# Substitutions in a minibinder against an Auritidibacter flavodoxin domain

The surface covered by this 68-residue minibinder lies near the N-terminus of a flavodoxin domain-containing protein from Auritidibacter. It combines strands rich in small and hydrophobic side chains with polar loops and short stretches of helix.

Target sequence: MATIVTCDSRHHSTREIADYIVEVLRTTNGSAAVFAELDEVGNNIDNIDALVVLAPIYQGKFSEVASRVILANQAELARKSLFVAAVGIAEQLPQDVSDVLTSYRPRELGYFRGKIDPSVLSGAEKRHVDESEYGDFRDWDAIKRWAQTIGNRGAN

Starting binder: SRREQYRYYRAFLEQSKPTPSNPGFLKRVIEAARPVLSGSGEEARRLQAVIDRTAARLRAVDAELARQ

In the starting model, binder helix 1 ran from target Gly30 past Ala2 and Ala32 to Asn47, while helix 2 covered target Val34, Phe35 and Glu40. All structures and binding effects described here were computed, not measured. Each mutant was built on the current lead and compared with it, and substitutions always refer to the binder.

## The faces of helices 1 and 2

Y9R/F12W/Q15Y lowered predicted affinity. Binder Tyr9 had rested on target Ala32, Gln15 on target Asn47, and Phe12 among target Ala2, Val34, Asn47 and Ile48. A charge and larger rings may have fitted poorly here, but the mutant had no reliable pose, and no single substitution could be blamed.

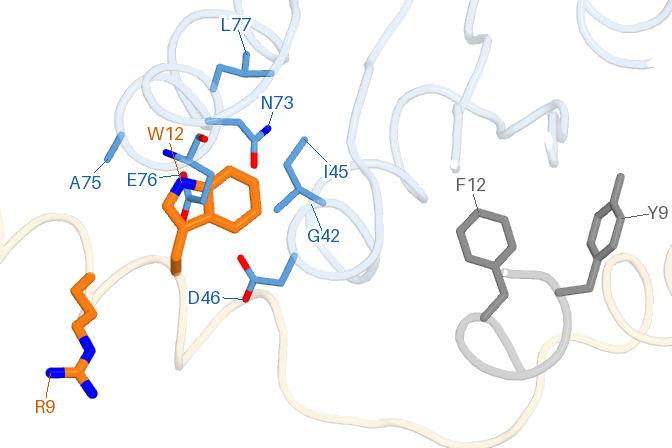
F12W and Y9R overlaid on the earlier pose near target Ile45, Asp46 and Glu76, with old side chains gray, new ones orange and target residues blue. Dashes in these pictures mark polar contacts in a single prediction; the text follows the consensus of the predictions, so the two can differ.

With Q15S/S16A/R28W, predicted affinity also fell, and the binder could not be placed confidently. Besides shortening position 15, this removed the hydroxyl through which binder Ser16 hydrogen-bonded to target Asn44. It also replaced binder Arg28, which formed a salt bridge with target Glu40 and a hydrogen bond to the target Phe35 backbone. Any of these losses could have mattered.

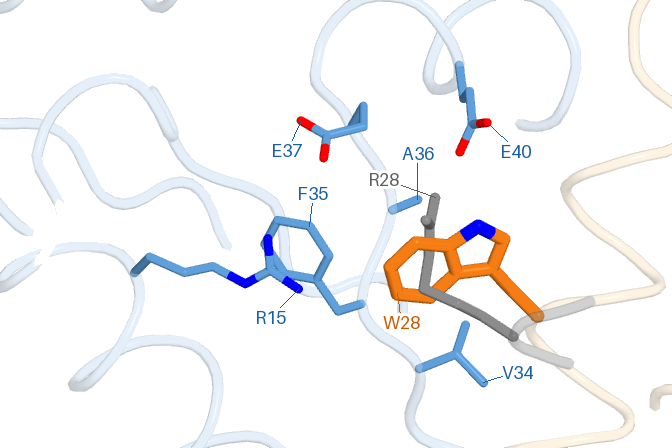
R28W beside target Val34, Phe35 and Glu40.

Y8S alone brought predicted affinity down. The ring of binder Tyr8 had covered target Met1, Ala2 and Ala32. Serine was probably too small to shield that nonpolar patch, although no dependable pose emerged to show it.

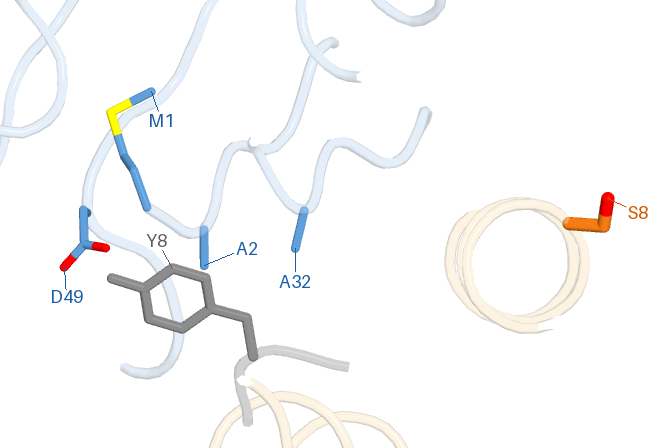
Y8S overlaid on the earlier pose near target Met1, Ala2 and Ala32.

Predicted affinity declined for Y8H/R28S/A32P too, again with an uncertain pose. Histidine offered a smaller, more polar ring at binder position 8, and serine could not reproduce the salt bridge to target Glu40. Binder Ala32 had only grazed target Arg26, Ala33 and Val34, but proline could have distorted helix 2. The starting design remained the current lead.

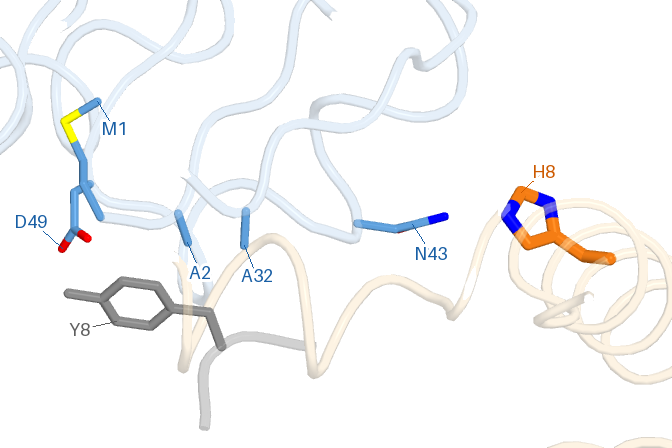
Y8H overlaid on the earlier pose near target Met1, Ala2 and Ala32.

## Helix 2 along the target strand

F25V/V36I raised predicted affinity and became the current lead. Binder Phe25 had touched target Ile4, Val34, Ala36, Glu40 and Asn44, with a backbone hydrogen bond to Glu40. Val25 kept only the packing against Glu40 and Asn44, while binder Ser16 gained a hydrogen bond to target Asn47. Position 36 made no consistent target contact before or after. The smaller residue at 25 may have let the binder settle differently, but neither substitution was tested alone.

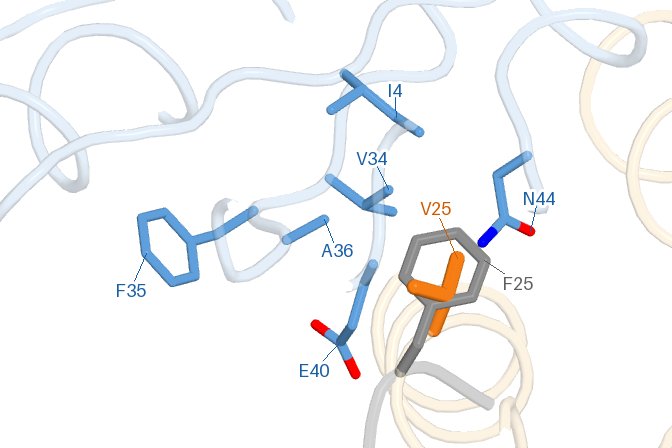
F25V near target Ile4, Val34, Glu40 and Asn44.

V29H sent predicted affinity sharply down and left no trustworthy pose. Binder Val29 had lain against target Val34, a purely hydrophobic pairing. Histidine probably brought polar nitrogens to a spot with few hydrogen-bond partners.

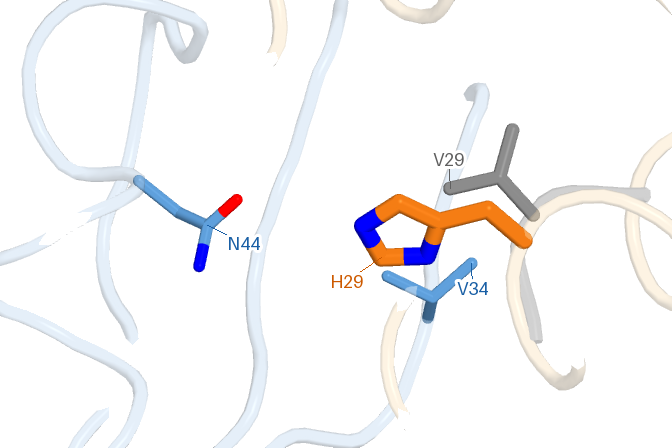
V29H overlaid on the earlier pose near target Val34 and Asn44.

On its own, R28W caused a large fall in predicted affinity. Binder Arg28 had leaned on target Phe35, hydrogen-bonded to its backbone and paired with target Glu40. Tryptophan offers a broad surface but no positive charge, so the loss of those polar links was a likely cause, though the new pose was unresolved.

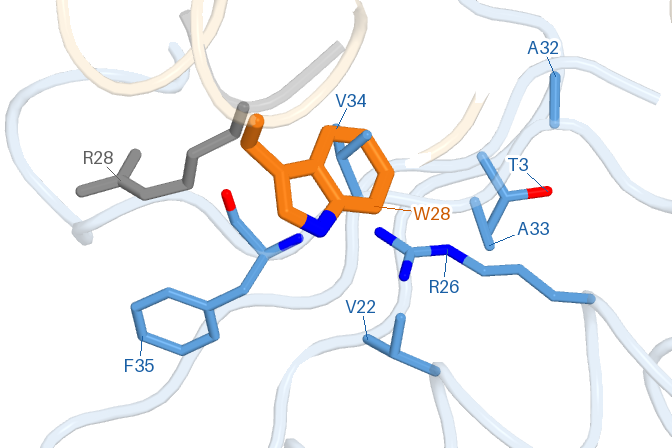
R28W overlaid on the earlier pose near target Ala33, Val34 and Phe35.

## Helix 1 and the loop that follows it

Predicted affinity dropped steeply with Q5Y/F12A/Q15H. In the current lead, binder Gln5 hydrogen-bonded to the target Ser31 backbone, Gln15 touched target Asn47, and Phe12 sat among target Ala2, Ile4, Val34, Asn47 and Ile48. Alanine would leave much of that site empty, but without a credible pose its effect could not be separated from the others.

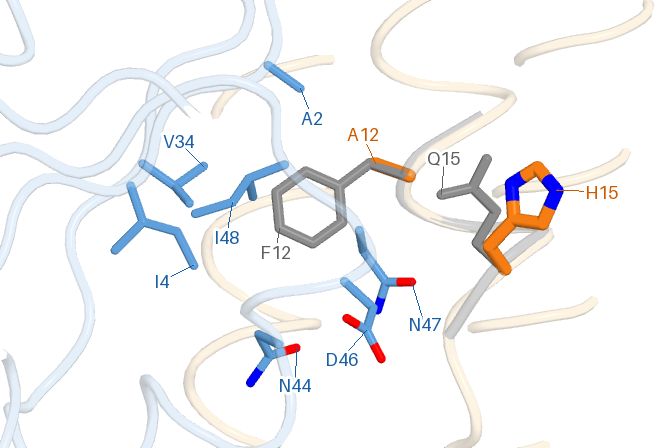
F12A and Q15H overlaid on the earlier pose near target Ala2, Val34, Asn47 and Ile48.

Y9K/F12S likewise lost a great deal of predicted affinity, and its placement was uncertain. The rings that had covered target Ala32 and the site around target Ile48 gave way to a charged chain and a small polar group. Less buried hydrophobic surface was a plausible explanation.

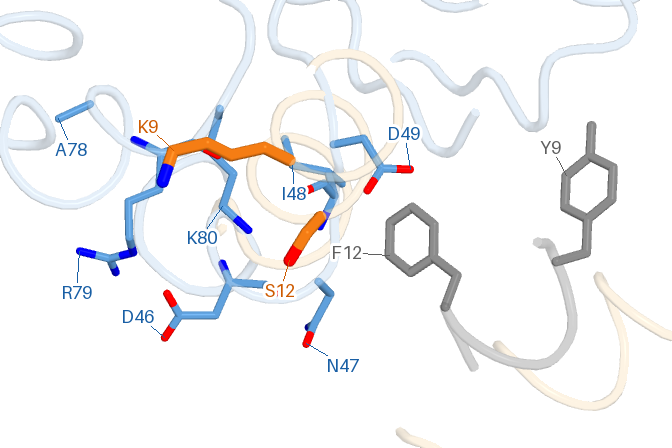
F12S and Y9K overlaid on the earlier pose near target Asn47, Ile48 and Asp49.

Y9W left predicted affinity essentially unchanged and was not carried forward. Binder Trp9 kept tyrosine's contact with target Ala32 and also reached target Arg26 and Val34, while binder Phe12 picked up target Ala32. However, binder Gln5 and Ser16 lost their hydrogen bonds to target Ser31 and Asn47, and binder Arg28 no longer leaned on target Phe35. Gains and losses seemed to cancel.

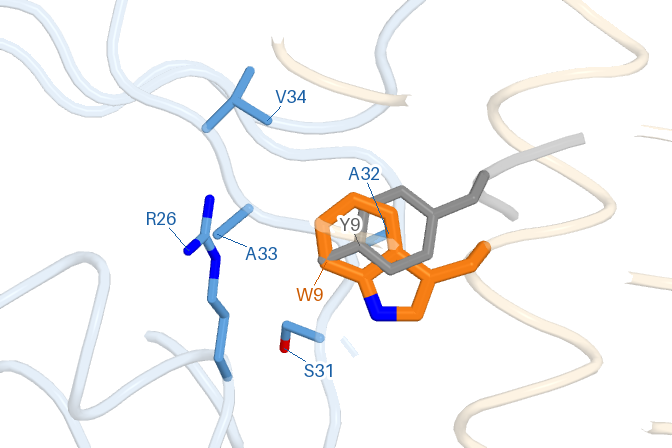
Y9W beside target Arg26, Ala32 and Val34.

For S16G, the fall in predicted affinity was large. Binder Ser16, in the loop after helix 1, had hydrogen-bonded to target Asn47. Glycine lacks the hydroxyl and makes a backbone more flexible, and either could explain the result, since no reliable pose was obtained.

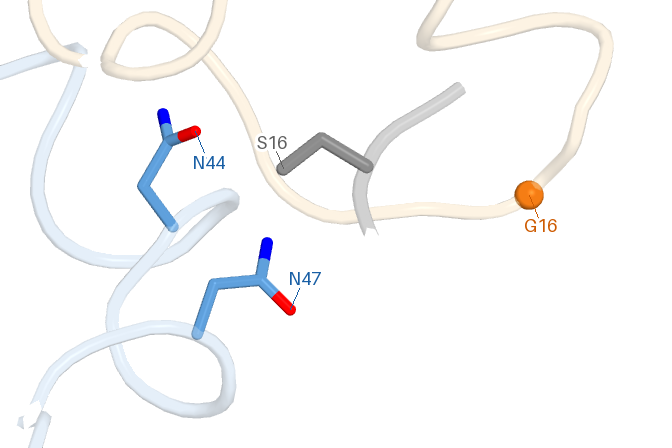
S16G overlaid on the earlier pose near target Asn44 and Asn47.

## The patch around target Ala32 and Val34

V29F produced a large rise in predicted affinity and joined F25V/V36I in the current lead. Where valine had reached only target Val34, binder Phe29 also covered target Ala32. This came despite binder Phe12 losing touch with target Val34 and binder Arg28 with the side of target Phe35. Set beside V29H, it suggested that the patch had room for a ring, provided the ring was nonpolar.

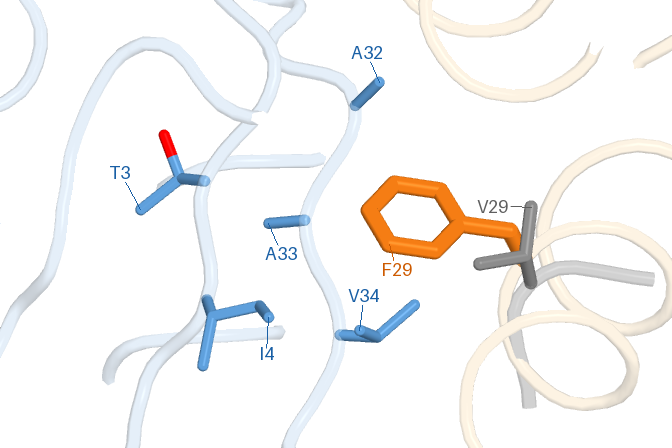
V29F beside target Ile4, Ala32 and Val34.

Q5R/Y9R/F29Y cut predicted affinity heavily, with no convincing pose. Binder Gln5 had been hydrogen-bonding to the backbone of target Arg26 and Ser31, while binder Tyr9 and Phe29 shared target Ala32. The new arginines may have been repelled by target Arg26, or the added hydroxyl may have been awkward to bury; this mutant could not distinguish these explanations.

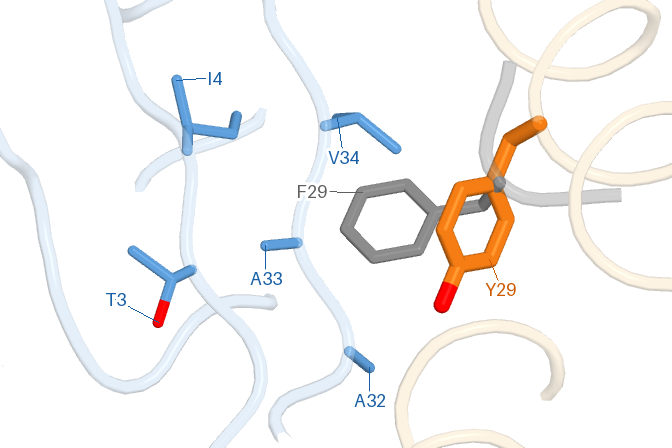
F29Y overlaid on the earlier pose near target Ile4, Ala32 and Val34.

## The polar edge from target Asn43 to Asp49

Predicted affinity rose with Q15R/S21G/R45K, and all three substitutions entered the current lead. Binder Gln15 had by then only brushed target Asp46 and Asn47. Arg15 lay along target Asn47, hydrogen-bonded to its backbone and formed a salt bridge with target Asp49, a natural fit for a long, positive side chain. Binder Gly21 made a backbone hydrogen bond to target Asn43, which serine had merely skimmed. Position 45 had no stable target contact with either residue. The new polar links probably helped, but their shares were unknown.

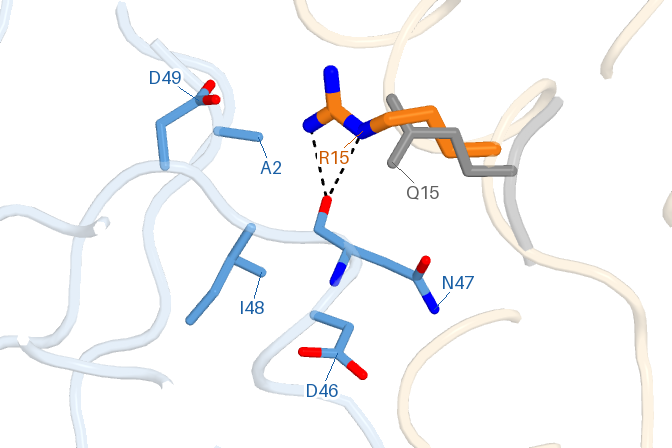
Q15R beside target Asp46, Asn47 and Asp49.

Y9L/R15Y/N22D reduced predicted affinity greatly and could not be positioned with confidence. Tyrosine at binder position 15 gave up the charge that paired with target Asp49, and leucine removed the ring over target Ala32. Binder Asn22 had only lightly touched target Asn43 and Asn44, but aspartate added negative charge near an already acidic region. Each could have contributed.

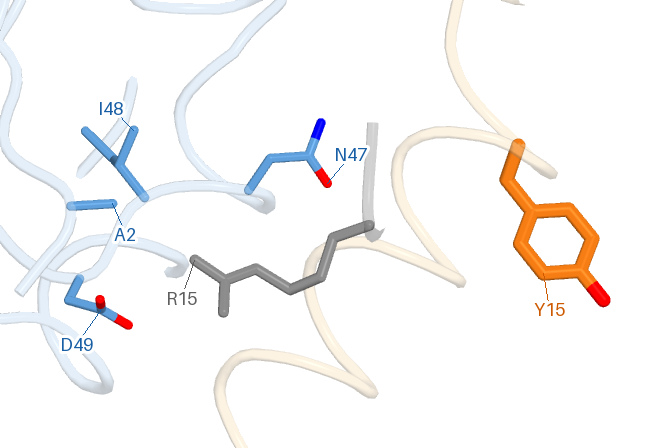
R15Y overlaid on the earlier pose near target Asn47, Ile48 and Asp49.

## Around target Arg26 and Met1

With A32Y, predicted affinity fell a long way. Binder Ala32 had made only glancing contact, whereas the tyrosine pressed against target Val22, Arg26, Ala33 and Val34 and gained a backbone hydrogen bond to Arg26. The contacts did not explain the loss, and they showed that a more extensive modelled interface need not be a better one.

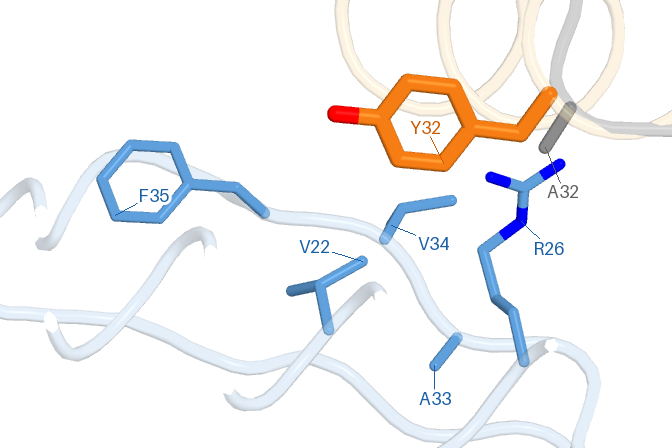
A32Y beside target Val22, Arg26, Ala33 and Val34.

Y8S/L37N led to a steep decline in predicted affinity. Binder Ser8 traded tyrosine's packing against target Met1 for hydrogen bonds to the backbone of target Met1 and Gly30. Binder Phe29 gained target Ala2, but binder Arg15 no longer lay along target Asn47. Position 37 made no lasting target contact in either form. Given the earlier Y8S result, the new bonds were probably poor compensation for the ring, although L37N may also have unsettled the binder's fold.

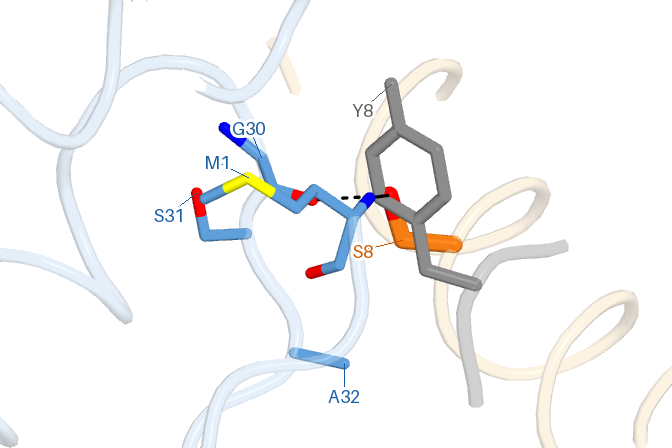
Y8S beside target Met1, Gly30 and Ala32.

## What the predictions favor on this surface

The best design carried Q15R/S21G/F25V/V29F/V36I/R45K. Its predicted affinity was far above that of the starting binder, and its interface was modelled with confidence.

Best design: SRREQYRYYRAFLERSKPTPGNPGVLKRFIEAARPILSGSGEEAKRLQAVIDRTAARLRAVDAELARQ

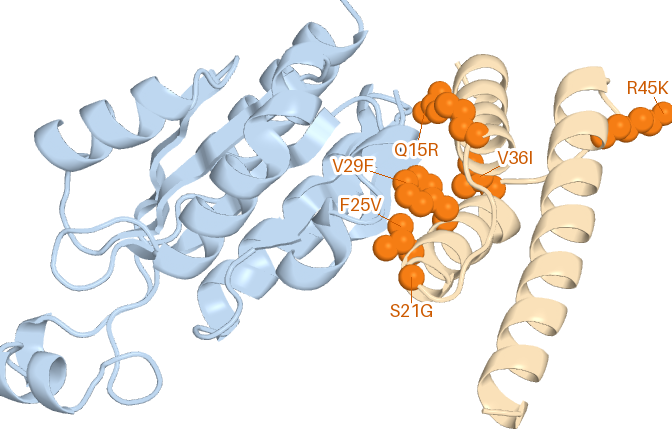
The whole final complex, with the target pale blue, the binder pale orange and side chains that differ from the start as orange spheres.

The predictions favored an aromatic center. The clearest gain came from binder Phe29 over target Ala32 and Val34. Binder Tyr8 covered target Met1, and binder position 9 accepted tyrosine or tryptophan over target Ala32. Binder Phe12 sat against target Ala2, Asn47 and Ile48, and every mutant replacing it fared worse, though all carried other substitutions.

Around that center, the models favored polar anchors: binder Arg28 for target Glu40 and the Phe35 backbone, binder Arg15 for target Asp49 and the Asn47 backbone, and serine at binder position 16. Binder Gln5 and Gly21 added hydrogen bonds at the edges, and valine sufficed at position 25. Support for Gln5, Arg15, Gly21 and Val25 came only from combined substitutions.

The changes to avoid, according to these predictions, were serine at binder position 8, glycine at 16, tryptophan at 28, histidine at 29 and tyrosine at 32, each of which lowered predicted affinity on its own.